# Fitting a minibinder to a HEAT repeat protein

How does a binder cover greasy rings without stranding the polar groups beside them? That is the problem posed by our target, a HEAT repeat domain-containing protein from Actinomycetes, whose site mixes prolines and tryptophans with charges and amides. Every structure and outcome here is computed, and none is measured.

Target sequence: MSCVTFLNAAQRAALRESGEERLTPEEIRAQHPSPPATESKLRRLRALARNTDPSIRQSAALNQHCPVDVLELLARDSDPTVRQCVARQPLASQRLLRELAKDPVADVRGWVAANPAVTPELLADLAEDEDTTVRGVVRWARNWDADPATPPRTDRAAGPR

Starting binder, 83 residues: MDEDEDEIDEEEIEEDITEEELEELIRLLQALMEGRFSREDYYRFMFLLDRLIDQALRTHNPELQRMAQAMLPIVEYYIFSRQ

Folding the sequences together gives this model.
Amino acid sequence: MSCVTFLNAAQRAALRESGEERLTPEEIRAQHPSPPATESKLRRLRALARNTDPSIRQSAALNQHCPVDVLELLARDSDPTVRQCVARQPLASQRLLRELAKDPVADVRGWVAANPAVTPELLADLAEDEDTTVRGVVRWARNWDADPATPPRTDRAAGPR
Amino acid sequence: MDEDEDEIDEEEIEEDITEEELEELIRLLQALMEGRFSREDYYRFMFLLDRLIDQALRTHNPELQRMAQAMLPIVEYYIFSRQ
Repeated sequence: MSCVTFLNAAQRAALRESGEERLTPEEIRAQHPSPPATESKLRRLRALARNTDPSIRQSAALNQHCPVDVLELLARDSDPTVRQCVARQPLASQRLLRELAKDPVADVRGWVAANPAVTPELLADLAEDEDTTVRGVVRWARNWDADPATPPRTDRAAGPR
Repeated sequence: MDEDEDEIDEEEIEEDITEEELEELIRLLQALMEGRFSREDYYRFMFLLDRLIDQALRTHNPELQRMAQAMLPIVEYYIFSRQ
């Protein structure tokens, strides 16, 4: 059962038109701040990062309070799905993103290209990736990096433009 | 057992996703599926998805975990496979 079945067509249409946002990704996070991490939460995240279940390690990697040392550990996780979660982390450091851009698994490198914190220099490296899917994600990511001062509404795709 | 959850400081609990945030998450997923997934949408979507996953882990709720796990492949399909 898909999540969209919770809402009728009118509700989905109304949600599509609500909340016009002019905010940068950083400003969007500021609208919805996470509470600061306590010592016990940080200790728990470190323990979760060593759990035998990769889905639990994935959750640790995606937590907005995940410490840098835990992200670095999980970036070298044996399970590529865990490393993908690190590559998706919007707060991942540029050093981590550059490391993950060299990952042997194409999906990890693709998620680096999809991370909006990725630099144009790293995107240029990924544009020459051996994997065609990674190169396609670079093209997709470059579409949303258009000048925000005069953005076309192509990221909304539906309008007649 | 679910009671084996280590003591959680009350200060850590309030990060549960709200109904409004879940509706926003669904809307953002729909924007991706319709080709309207912007950089802003990615940040907001992943922020909300991370909160859903964190909640599923903290509460040991398999339905929340399945919901988050269902959304991730959809995101991957539209970002990776529709190129």

Mutations are always in the binder. Each variant is compared with the parent sequence, the best design so far.

## R39→V and R51→M

Q: R39 lies against target P116 and W144 and pairs with D145, while R51 grazes target Q64. How would you characterise these mutations?

A: Unfavourable: predicted binding suffers. No reliable pose emerges. Losing the salt bridge may matter, but the mutations are not separated.

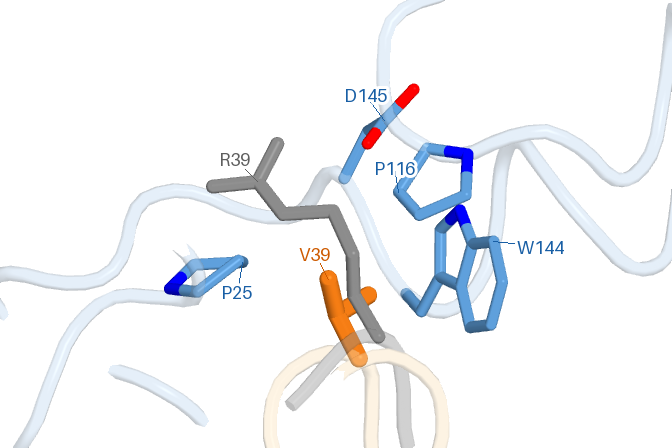
R39→V overlaid on the parent's pose near target P116, W144 and D145, with the old side chain gray, the new orange and target residues blue. Here and below, any dashes link polar atoms that lie close in one sampled model; a bond that most other predictions lack is treated as absent in the text.

## R27→E, E40→Q and Y42→Q

Q: R27 has no steady partner, E40 brushes target L23, P25 and I28, and Y42 rests on target P116 and W144. Harmful or helpful?

A: Harmful, by prediction. The binder's placement becomes uncertain, perhaps because glutamine cannot replace tyrosine's broad ring.

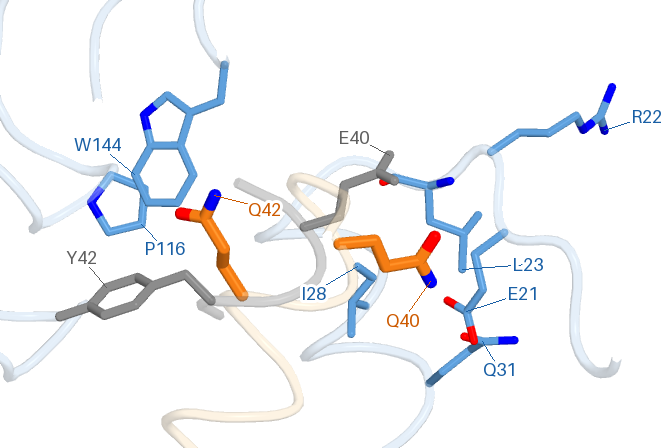
Y42→Q and E40→Q overlaid on the parent's pose near target L23, I28, P116 and W144.

## E15→R and F37→H

Q: E15 forms a salt bridge with target K41, and F37 grazes target W144. What outcome do you expect?

A: Binding is likely impaired, and no pose is dependable. Putting a positive charge opposite lysine could contribute.

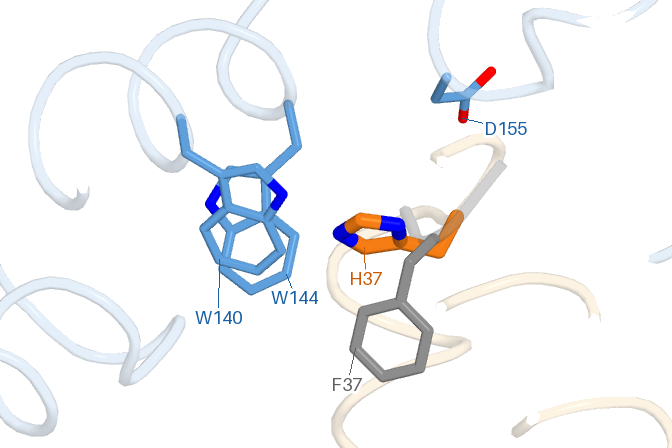
F37→H overlaid on the parent's pose near target W140 and W144.

## R27→L and R39→M

Q: R27 lacks a lasting contact, whereas R39 meets target P116, W144 and D145. Are these mutations bad news?

A: Yes, modelled binding suffers. The complex is unresolved. Methionine keeps much of arginine's reach but none of its charge, which may matter beside aspartate.

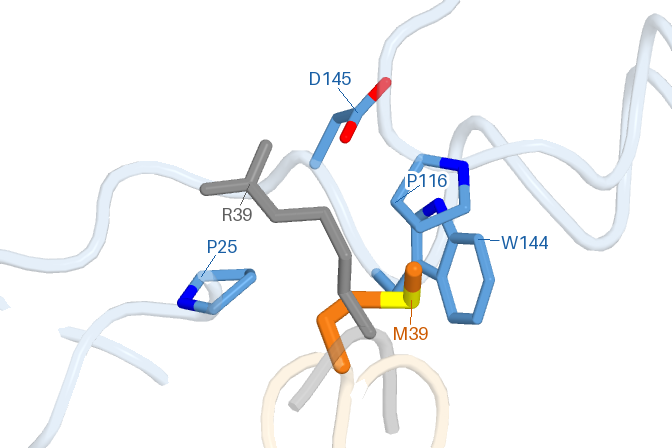
R39→M overlaid on the parent's pose near target P116, W144 and D145.

## I26→W, R36→W and F80→H

Q: I26 skims target V4, R36 has no regular partner, and F80 covers target G110, W111, T133 and V137. Could you tell me whether affinity improves?

A: No, predicted affinity drops. No convincing arrangement appears. Histidine may be too polar here, though either bulky tryptophan could be responsible.

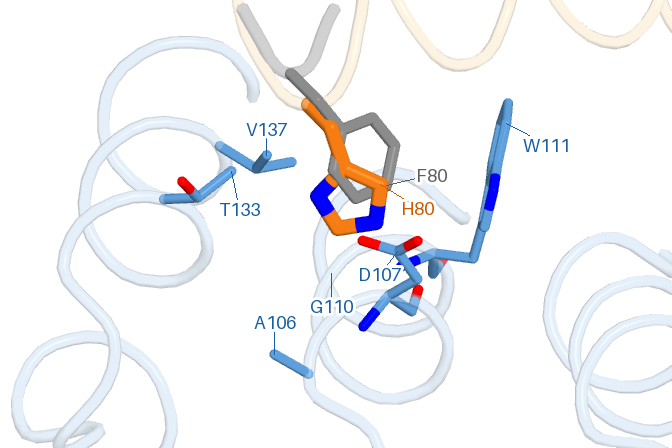
F80→H overlaid on the parent's pose near target G110, W111, T133 and V137.

## E34→D, I53→V and F80→L

Q: E34 holds no steady contact, I53 leans on target S59, and F80 occupies the patch around target W111. What is the effect?

A: Unfavourable in the prediction. The pose is uncertain, so contacts cannot explain why these conservative changes cost something.

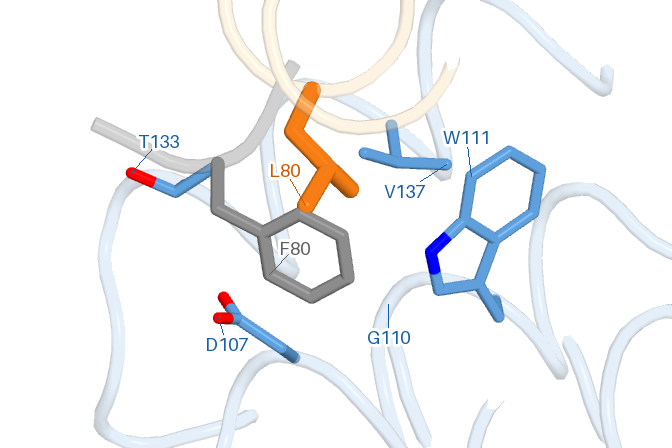
F80→L near target G110, W111, T133 and V137.

## D9→S and E40→L

Q: D9 has no consistent partner, and E40 just reaches target L23, P25 and I28. Do these mutations harm or help?

A: They are predicted to harm. Without a trustworthy pose, the cause stays open.

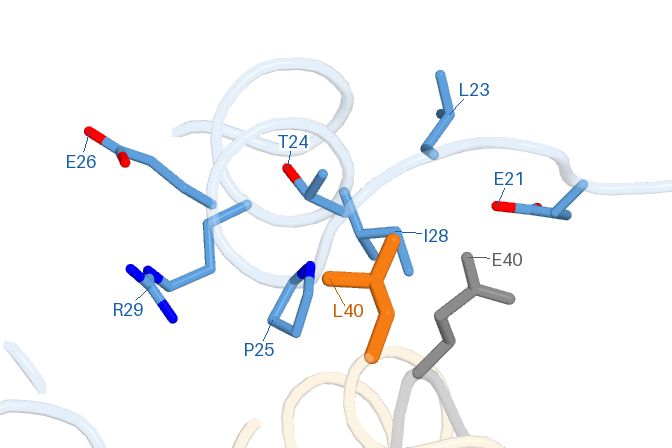
E40→L overlaid on the parent's pose near target L23, P25 and I28.

## E15→F and F80→W

Q: E15 pairs with target K41, and F80 sits between target W111 and V137. How should this variant compare?

A: Binding is likely impaired. No clear placement results. Tryptophan may crowd its patch, but phenylalanine's share is unknown.

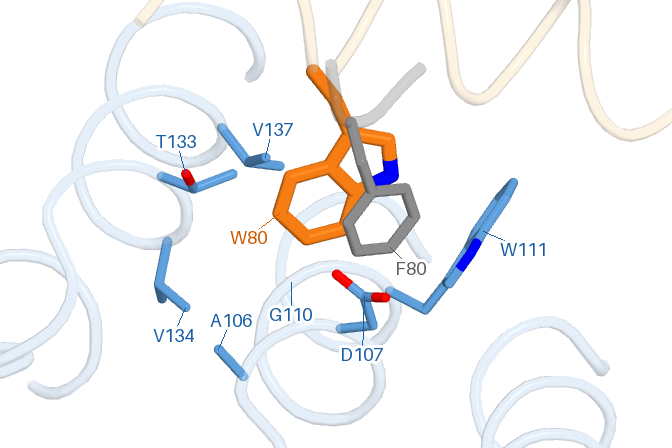
F80→W near target W111, T133 and V137.

## E15→Y

Q: E15, in the first helix, makes its salt bridge with target K41. Is tyrosine bad news?

A: No, very good news: predicted binding rises greatly. The pose shifts, and Y15 lies along target P33, S34 and P35, while the backbone of binder F37 hydrogen-bonds to target W144. Aromatic rings stack well on proline, plausibly outweighing an exposed salt bridge. Phenylalanine came only with another mutation, so the hydroxyl's role is unsettled. This becomes the parent sequence.

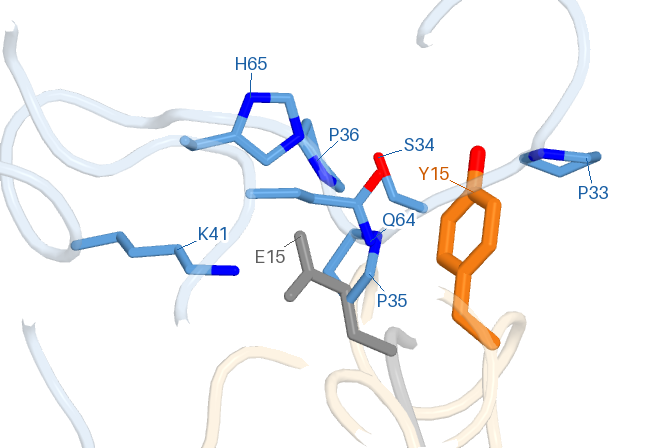
E15→Y near target P33, S34, P35 and K41.

## E5→A, Y15→R and D50→E

Q: E5 grazes target R44, Y15 covers target P33 to P35, and D50 touches target N63 and hydrogen-bonds to Q64. Does affinity improve?

A: No, computed affinity drops. The pose moves, and neither A5 nor R15 holds a partner. E50 bonds to target N63 but loses Q64. Both the missing ring and the longer acid are plausible causes.

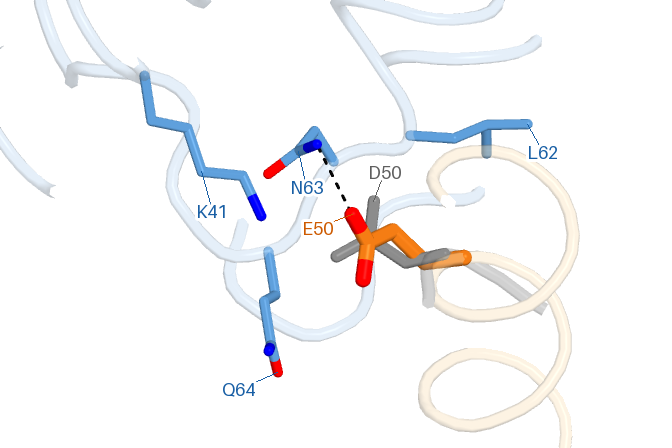
D50→E near target N63 and Q64, with the old binder overlaid on the new pose.

## S38→T and E40→Q

Q: S38 brushes target W144, and E40 now has no steady contact. How would you describe the effect?

A: Favourable: predicted binding improves. T38 only skims target W144 and D145, but Q40 hydrogen-bonds to the backbone of target E21 and L23 and rests against R22 and I28. An amide can donate hydrogen bonds and escapes repulsion from glutamate, which may help. Its earlier loss came with different companions and a different parent. Both mutations carry forward.

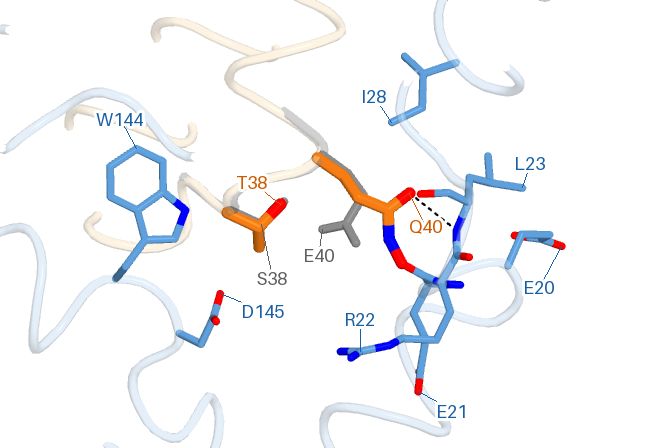
E40→Q and S38→T near target E21, L23, W144 and D145, with the old binder overlaid on the new pose.

## L48→I, R51→K and V75→Q

Q: L48 contacts target H32, R51 touches target S34 and bonds to the P33 backbone, and V75 grazes target W111. Harmful or helpful?

A: Helpful, as modelled. I48 stays on target H32, and K51 keeps the backbone bond while settling against target H32 and P33. Q75 lies on target W111 and hydrogen-bonds to R88. Glutamine's reach may suit this mixed surface, though no mutation is isolated. All join the parent sequence.

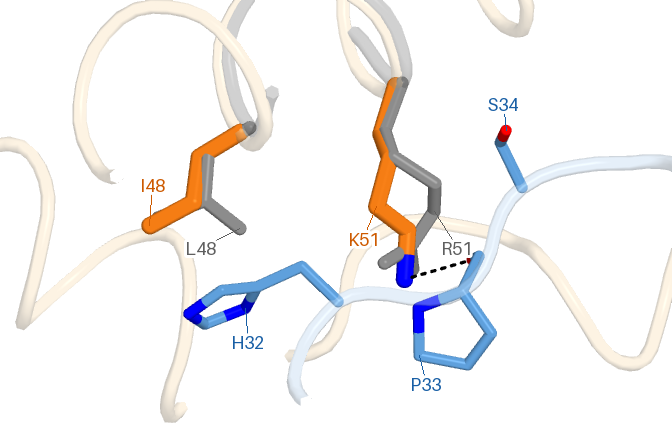
R51→K and L48→I near target H32, P33 and S34.

## E3→P and Q65→Y

Q: Neither E3 nor Q65 touches the target consistently. What is the expected outcome?

A: Binding is likely comparable. P3 stays free, and Y65 hydrogen-bonds to target S55 and S59, perhaps only replacing bonds to water. The parent sequence stays.

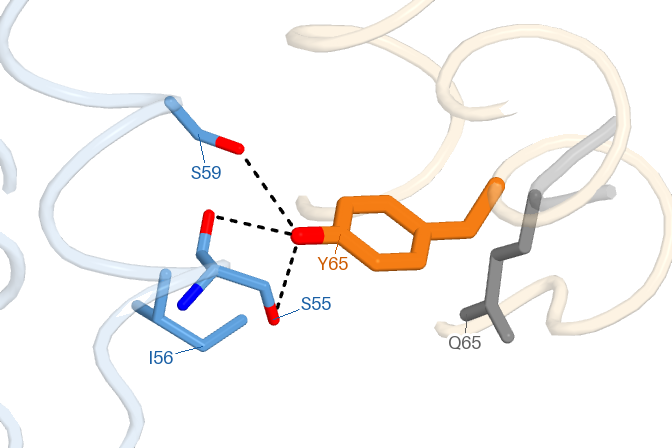
Q65→Y near target S55, I56 and S59.

## R39→N

Q: R39 spans target P116 and W144 and forms a salt bridge with D145. Is asparagine bad news?

A: Yes, predicted binding suffers badly. N39 retains only target W144. This lone mutation suggests that arginine's length and charge matter, consistent with the losses involving valine and methionine.

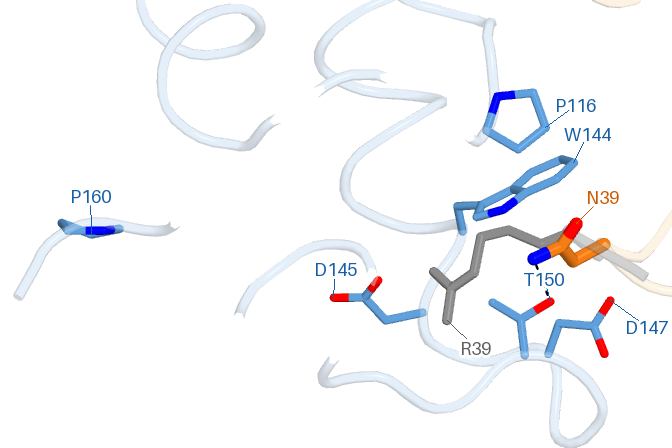
R39→N near target P116, W144 and D145.

## F37→V and D50→G

Q: F37 rests on target W140 and W144, and D50 hydrogen-bonds to target N63 and Q64. Would you say affinity improves?

A: No, it is predicted to drop. The pose shifts, V37 keeps only target W144, and G50 scarcely reaches target L62, N63 and Q64. Lost ring contact, lost hydrogen bonds or a helix loosened by glycine could each contribute.

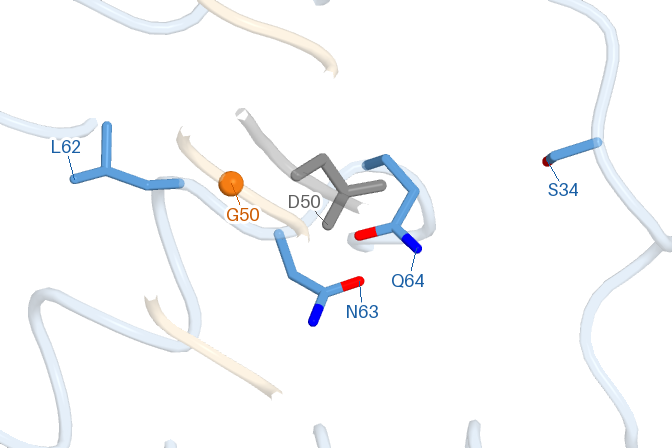
D50→G near target L62, N63 and Q64.

## F80→I

Q: F80 covers target D107, G110, W111, T133 and V137. What does isoleucine do?

A: It is neutral: predicted binding is essentially unaltered. I80 keeps that patch except for target T133, so a ring seems dispensable. The earlier leucine loss may reflect its companions, its shape or its parent. F80 stays.

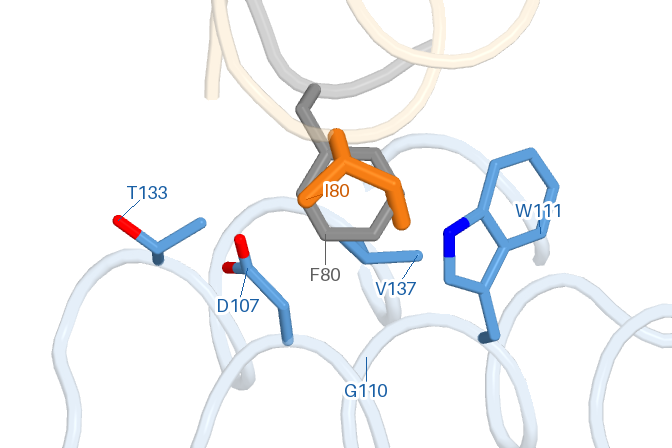
F80→I near target W111, T133 and V137.

## E3→P and F80→I

Q: E3 has no lasting partner, and F80 sits on the patch around target W111. Is this pairing harmful or helpful?

A: Neither; the prediction is roughly neutral. P3 remains unengaged and I80 again gives up target T133, echoing their separate appearances. The parent sequence stands.

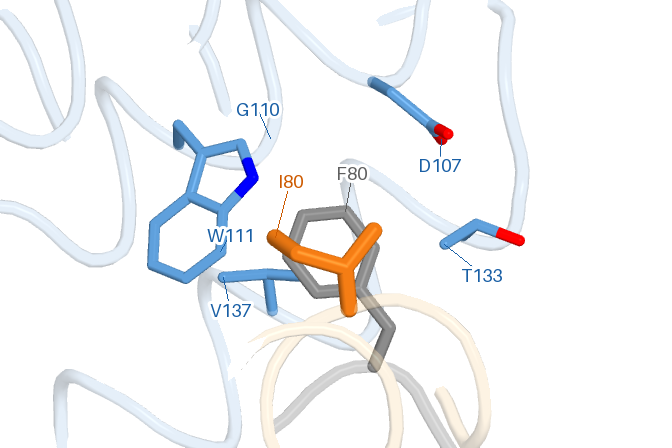
F80→I near target D107, G110, W111 and V137.

## D4→E and E76→A

Q: D4 has no steady contact, while E76 leans on target W111 near the like-charged D107. What do you expect?

A: Binding is likely comparable. E4 finds no partner, and A76 only brushes target R88 and W111. Relieved repulsion may offset lost packing. Neither mutation is kept.

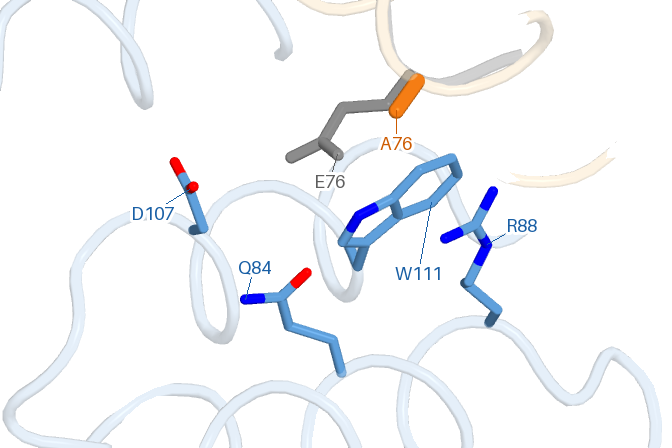
E76→A near target R88, D107 and W111.

## What this target wants

The best design carries E15→Y, S38→T, E40→Q, L48→I, R51→K and V75→Q. It is predicted to bind far better than the start, with a confidently modelled interface.

Final binder: MDEDEDEIDEEEIEYDITEEELEELIRLLQALMEGRFTRQDYYRFMFILDKLIDQALRTHNPELQRMAQAMLPIQEYYIFSRQ

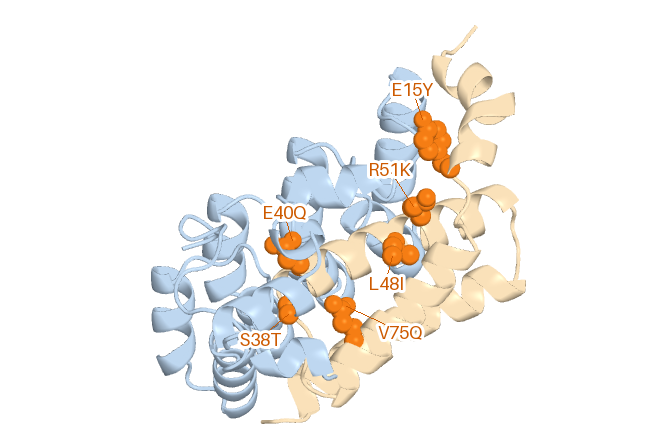
The final complex, with the target pale blue, the binder pale orange and side chains that differ from the start as orange spheres.

The predictions most clearly favor tyrosine at binder position 15, against target P33 to P36, and arginine at 39, reaching across target W144 to D145. With less certainty, they favor aromatics at 37 and 42 against the target's tryptophans, aspartate at 50 beside target N63 and Q64, and glutamines at 40 and 75 bonding to the target's L23 backbone and R88. Binder I48 and K51 flank target H32, and position 80 accepts phenylalanine or isoleucine beside target W111.

They argue against short or uncharged replacements at 39 and, more tentatively, against arginine at 15 or glutamate or glycine at 50. The tested changes near the binder's N terminus and at 65 and 76 bring no predicted gain, even where new hydrogen bonds appear.